# Interface edits in a minibinder against 4-oxalocrotonate tautomerase

The target was 4-oxalocrotonate tautomerase from Bacillota.

Target sequence: MPIINIKTLKLQQDKKNLIAERIYESTCNITAIPDIEIYFNEYDTYYIRGKLYDNENPVITVEIQGPAIEKEKISELSKAINEVILNTIENPNLKVNYFAYHFLGADNFAINGKLLSELLKE

Starting minibinder sequence: NNSNFFKSEEAAKSVAMFVQAFYKAIREIQKSPEANSKRGQAQIADLKEKLRMYARPYLKHSPKKDSPDSKRVAKALAFAQ

Modelled complex:
Amino acid sequence: MPIINIKTLKLQQDKKNLIAERIYESTCNITAIPDIEIYFNEYDTYYIRGKLYDNENPVITVEIQGPAIEKEKISELSKAINEVILNTIENPNLKVNYFAYHFLGADNFAINGKLLSELLKE
Amino acid sequence: NNSNFFKSEEAAKSVAMFVQAFYKAIREIQKSPEANSKRGQAQIADLKEKLRMYARPYLKHSPKKDSPDSKRVAKALAFAQ
Repeated sequence: MPIINIKTLKLQQDKKNLIAERIYESTCNITAIPDIEIYFNEYDTYYIRGKLYDNENPVITVEIQGPAIEKEKISELSKAINEVILNTIENPNLKVNYFAYHFLGADNFAINGKLLSELLKE
Repeated sequence: NNSNFFKSEEAAKSVAMFVQAFYKAIREIQKSPEANSKRGQAQIADLKEKLRMYARPYLKHSPKKDSPDSKRVAKALAFAQ
């Protein structure tokens, strides 16, 4: 962790490779933890307020699950990821919409089918 | 200072908790029928690498070197090497 999920329109593979490399470098520098996973979740359709979205104004949303970190580090991560995406894709209509960081802890994360809290009791 | 490590006690405790959980997960595999299997050994090696990836930055950047958490993390790192 962190586990980084990028909800996006379909991207060229070379763009995904570059985004993943740059996000890994930035996240590693910010959190000091190199156990980083990045997933591209390319959507076919996207609806805003109940209406089918057209592709002229693409939207990207980023969600991260990871260990508890300081608010300042979350802010640095949000800014760094936003800049990587916008600079790499070079689409003037692209919007990086929402960024969310979800803390994983003893009661909502499991290894090999056991919660961390269950593992730590032993 | 330019450390990327957690400054809050809550954040530092979280990383120490993950280190201990990785250690416990390895021990469970070692006690199971899978301990000597190809899959079990691959899982142990993977978890040991993850343990090291959390423990090393914790010990490098932790503001309190002699805390109970730091001692536990150091012991877990020694086990995983």

All structures and effects on binding were computed, not measured.

## The target's N-terminus and surrounding loops

The first candidate carried Y54W, and its predicted interface was plausibly more stable than that of the starting design. In binder helix 3, Y54 had lain against target I33 and D35, forming hydrogen bonds to D35 and the backbone of M1. Tryptophan gave up the backbone bond, kept the other contacts and added packing against target M1 and P67. The larger ring presumably filled this mostly nonpolar site better while still offering a donor to the aspartate. This candidate became the running best.

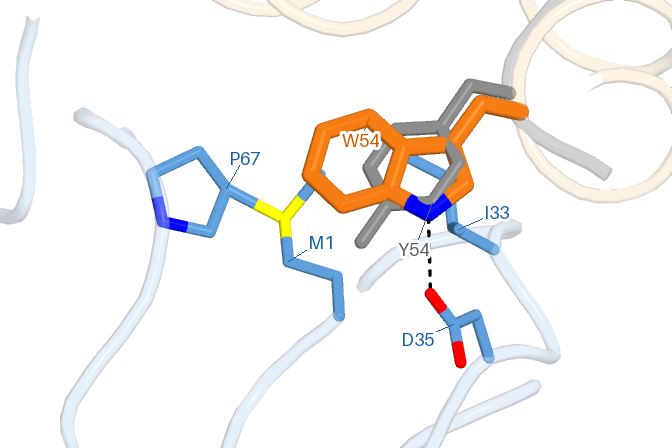
Y54W beside target M1, I33, D35 and P67, with the old side chain in gray, the new one in orange and target residues in blue. These views use one predicted model apiece and draw its polar contacts as dashes; the discussion ignores those that don't recur across predictions.

V15T/A21S/E28Q, all in binder helix 2, was annotated as affinity-reducing in the prediction and was dropped. T15 only grazed target I33, where valine had packed, while S21 stayed against target L116. Q28 replaced a salt bridge to target K114 with a hydrogen bond. Placing hydroxyl groups beside hydrophobic target residues may have been costly, although the edits were not tested separately.

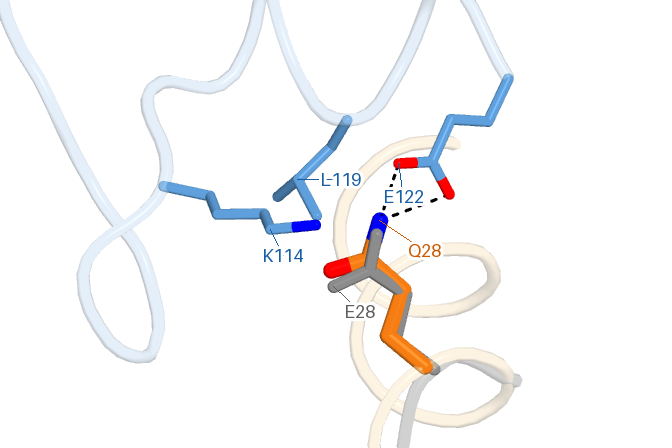
E28Q with target K114, L119 and E122.

There was reason to expect that S8N made binding weaker, so serine was retained. In the loop between binder helices 1 and 2, S8 had made a backbone hydrogen bond to target E70. Asparagine still lay against E70 and hydrogen-bonded to it, but no longer through the binder backbone. That exchange offered only a tentative explanation for the decline.

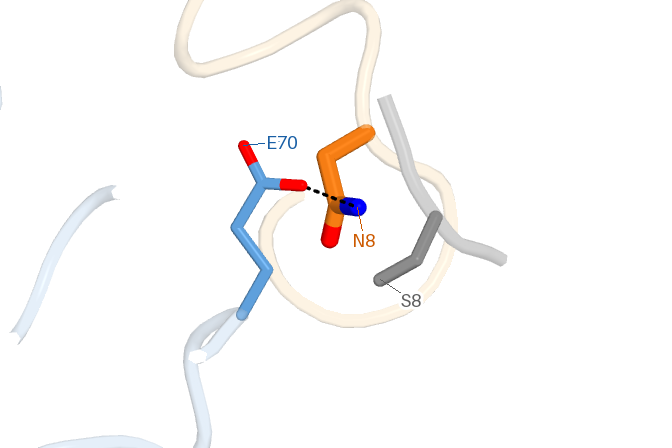
S8N next to target E70.

E10L/F18Y, in binder helix 2, probably improved binding as modelled. E10 had made no consistent contact, whereas leucine settled against target A68, I69 and E70 and removed a negative charge near that glutamate. Y18 preserved the phenylalanine's contacts with target P67, F109 and L116, reached M1 and hydrogen-bonded to the L104 backbone. Binder S14 also met target P67, while binder S8 lost its hold on E70. Either edit could have supplied the gain, and both joined Y54W in the running best.

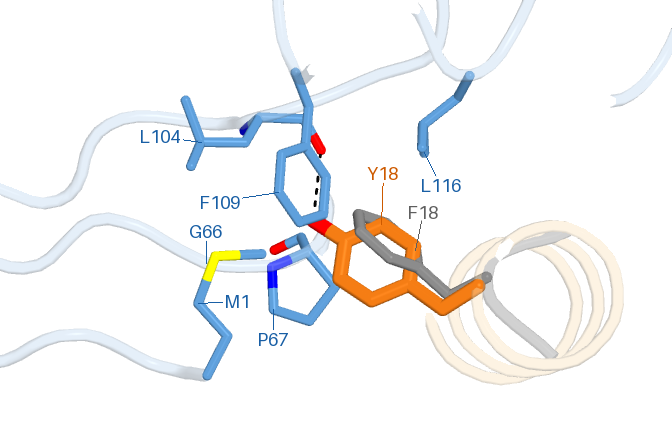
F18Y among target M1, G66, P67, L104, F109 and L116.

After Q20N/E28K/W54H, the computed interface was plausibly less stable, and the candidate was discarded. H54 hydrogen-bonded to the backbone of target M1 but lost the tryptophan's bond to D35 and its reach to P67. In helix 2, N20 packed more closely on target L120, and K28 paired with target E122 while sitting near the like charge of K114. The smaller ring at position 54 was a reasonable suspect, though its effect was not isolated.

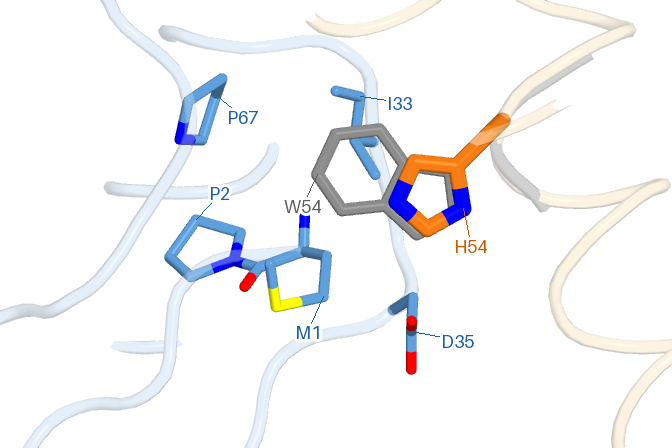
W54H with target M1, P2, I33, D35 and P67.

The computed annotation for L10Q/Q43Y was affinity-neutral. Glutamine maintained the leucine's contacts with target A68, I69 and E70 and added a hydrogen bond to the E70 backbone. In helix 3, Y43 packed against target N112 and bonded to its backbone, where Q43 had hardly made contact. Binder K50 also gained a salt bridge to target D35. These polar interactions may have only repaid the cost of displacing water, and neither edit was kept.

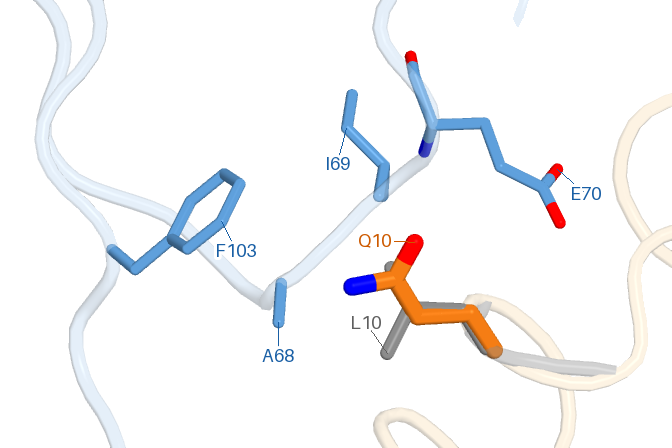
L10Q alongside target A68, I69, E70 and F103.

Y18Q/E28L was expected to make binding much weaker and was not carried forward. Q18 merely brushed target F109, I111 and L116, losing both the ring's packing and the hydrogen bond to L104. Nearby, binder S14 and M17 lost contact with target P67 and G105, respectively. L28 still touched target K114 but could not form a salt bridge. The losses clustered around position 18, suggesting that a flexible amide was a poor substitute for an aromatic ring in this hydrophobic pocket.

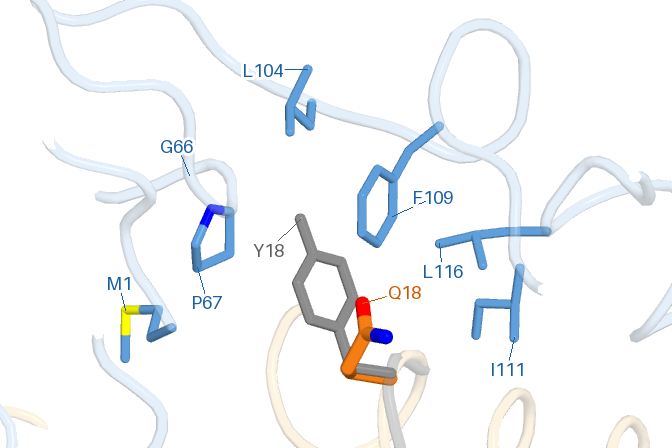
Y18Q among target residues including P67, L104, F109, I111 and L116.

## Binder helix 1 and the target surface around A32

N2P probably made no difference to predicted binding. At the start of binder helix 1, proline kept the asparagine's contact with target A32 and added T31, while binder N1 formed a backbone-to-backbone hydrogen bond with target N29. These additions at the end of the chain were apparently not enough alone, and the running best was unchanged.

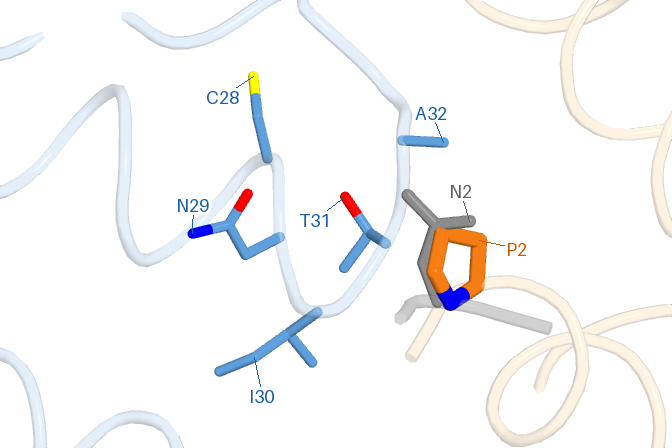
N2P beside target C28, N29, I30, T31 and A32.

With N2P/N4D/H61Y, the modelled interface was plausibly more stable, and all three edits entered the running best. P2 again lay against target T31 and A32. D4 turned a marginal contact with target K73 into a salt bridge, and Y61 in helix 3 rested on target A32, which histidine had scarcely reached. Binder F5 also gained contact with target I30. Because N2P alone had been neutral, the gain likely required the new charge pair, the larger ring or both.

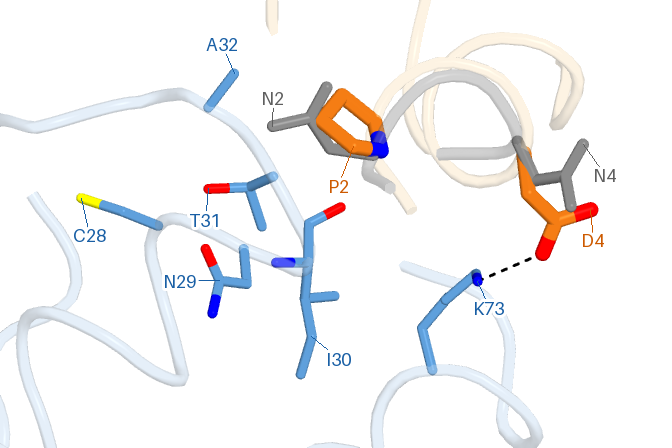
N2P and N4D with target C28 through A32 and K73.

F5V/E28K/Y61P was annotated as strongly affinity-reducing in the prediction and was set aside. In helix 1, F5 had spanned target I30, T31, I69 and K73, whereas valine touched only A32. Binder P2 and F6 lost their packing too. P61 no longer held target A32, and proline may also have disturbed helix 3. K28 again exchanged target K114 for E122 as its salt-bridge partner. The pattern suggested that helix 1 had lost an aromatic anchor, although no single edit could be blamed.

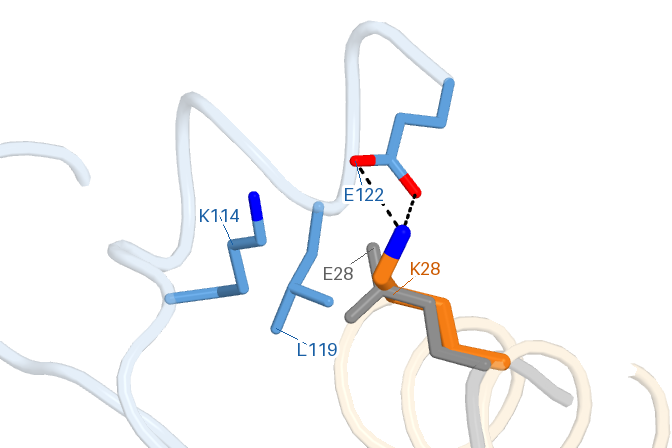
E28K near target K114, L119 and E122.

## The pockets beside target P67

There was reason to expect far weaker binding from Y18S/A25T/Q43L, and the running best stood. Serine left only a glancing contact with target M1, where tyrosine had engaged P67, F109, L116 and the L104 backbone. T25 in helix 2 kept target I111 but lost L119, and neighbouring binder K24 let go of target L119 and E122. L43, like the glutamine before it, hardly reached target N112. Emptying the pocket around position 18 seemed the likeliest cause, consistent with the candidate containing Y18Q.

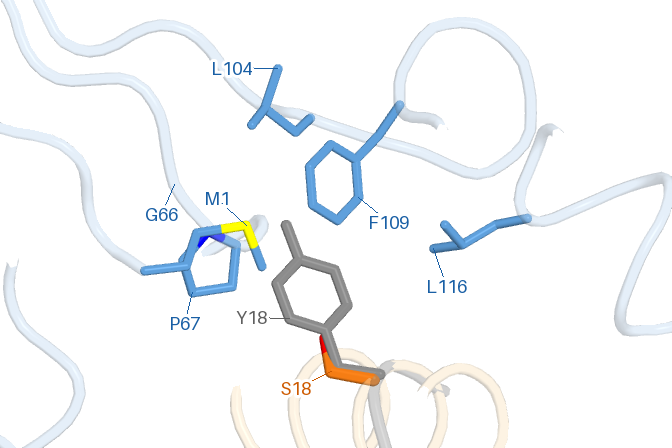
Y18S with target M1, G66, P67, L104, F109 and L116.

F5L/M53I/W54H probably impaired modelled binding severely and was rejected. L5 retained target T31 and I69 but lost I30 and K73, and binder P2 slipped off T31. H54 once more lacked the contact with target P67 and the hydrogen bond to D35. Beside it, I53 met target P34 and D35 just as methionine had. Shrinking two large aromatic side chains at once could account for the size of the loss.

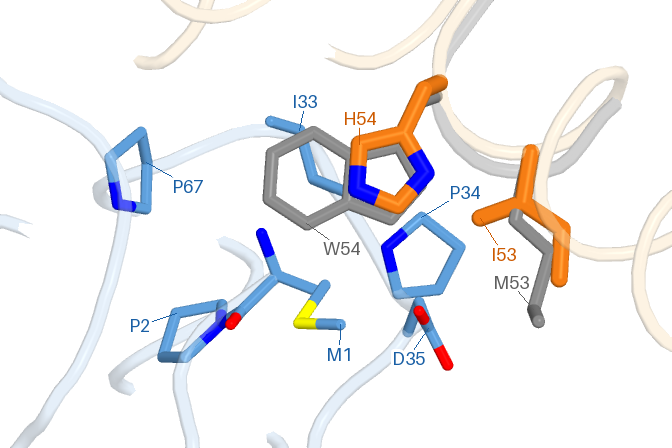
W54H and M53I against target M1, P2, I33, P34, D35 and P67.

## Charged and hydrophobic contacts along binder helices 1 and 2

The predicted interface after E28R was plausibly as stable as before, so glutamate stayed. E28 had formed a salt bridge with target K114 while lying near the negative charge of target E122. Arginine reversed this arrangement, pairing with E122 and approaching the positive K114, and it lost contact with target L119. With both charges present on the target, either sign on the binder seemed to meet a similar balance of attraction and repulsion.

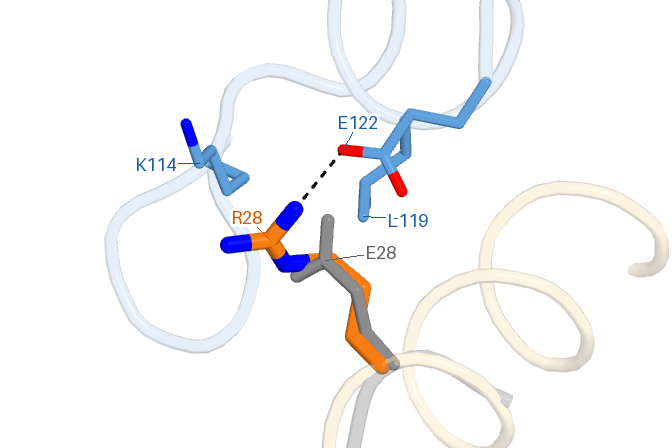
E28R beside target K114, L119 and E122.

For Y18M, the predicted annotation was affinity-reducing, and tyrosine was kept. Methionine packed against target M1 and F109 but lost P67, L116 and the hydrogen bond to the L104 backbone. Binder K24 also lost its bond to the backbone of target E122. This single edit isolated position 18 and suggested that hydrophobicity alone was insufficient there, with the broad ring, its hydroxyl or both contributing.

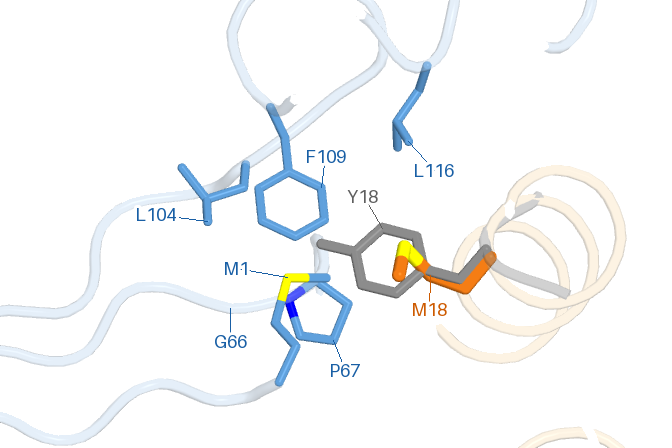
Y18M surrounded by target M1, G66, P67, L104, F109 and L116.

F6L was expected to weaken binding and was not adopted. In helix 1, F6 had rested on target I33, whereas leucine lost that contact and only skimmed T31. Its neighbours changed as well: binder F5 lost target I30, and binder P2 traded target T31 for N29. The phenyl ring therefore appeared both to cover I33 and to help seat the helix.

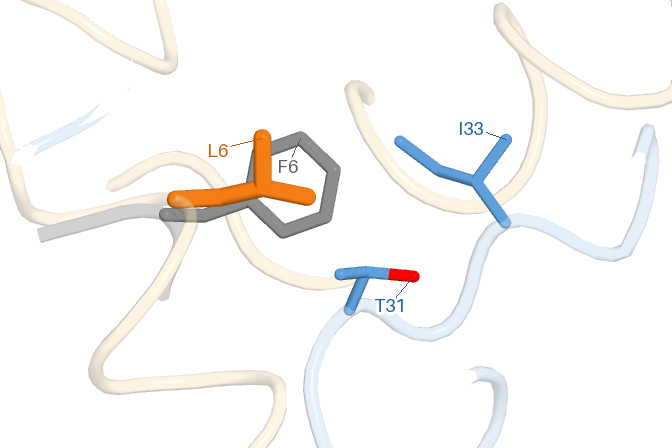
F6L near target T31 and I33.

A11S/E28D, in helix 2, probably left predicted binding unchanged, and the running best was retained. Like alanine, S11 made only faint contact with the target loop around A68 and I69. The shorter D28 preserved the salt bridge to target K114, gave up packing on K114 and L119, and no longer sat close to the like charge of E122. Binder I29 gained contact with target N112. These small gains and losses may have cancelled.

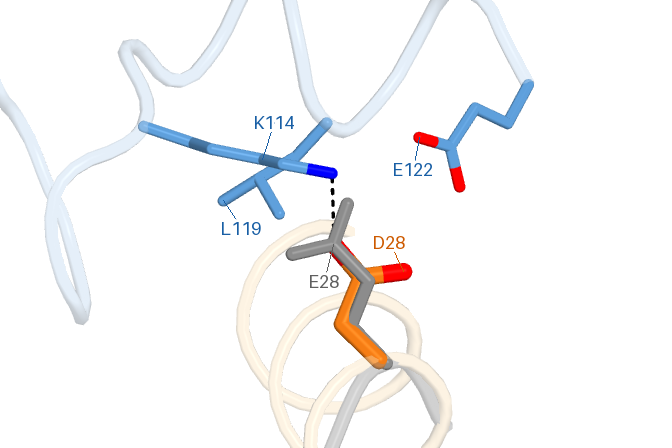
E28D with target K114, L119 and E122.

## The interface as a whole

The best design overall carried N2P/N4D/E10L/F18Y/Y54W/H61Y. It was predicted to bind far better than the starting design, and its interface was modelled with confidence.

Final sequence: NPSDFFKSELAAKSVAMYVQAFYKAIREIQKSPEANSKRGQAQIADLKEKLRMWARPYLKYSPKKDSPDSKRVAKALAFAQ

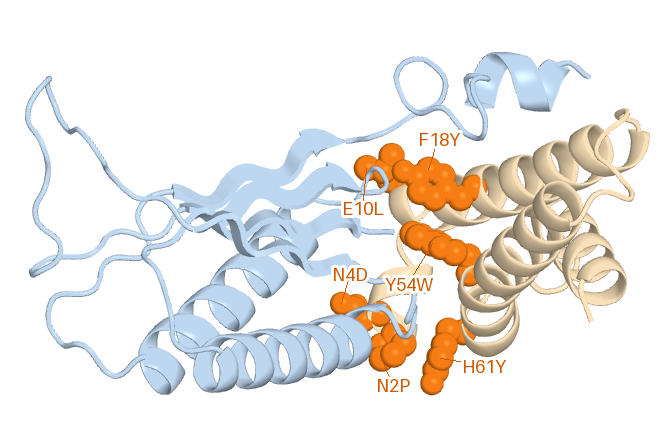
The final complex, with the target in pale blue, the binder in pale orange and side chains that differ from the start as orange spheres.

The predictions favored large aromatic side chains on all three binder helices. Position 18 did best with tyrosine, which packed among target P67, F109 and L116 and bonded to the L104 backbone. Position 54 did best with tryptophan, which spanned target M1, I33 and P67 and bonded to D35. Phenylalanines at positions 5 and 6 covered target I30, I33 and I69. Binder L10 against the target's A68–E70 loop, D4 opposite target K73, and Y61 on target A32 were also favored, though only as parts of combined edits.

Binder position 28 tolerated either charge, and extra polar contacts from positions 10 and 43 together brought no predicted benefit. The predictions argued against asparagine at position 8 and, less certainly, against polar side chains at positions 15 and 21. Above all, they disfavored smaller replacements for the aromatic residues at binder positions 5, 6, 18 and 54, even when the replacement was hydrophobic.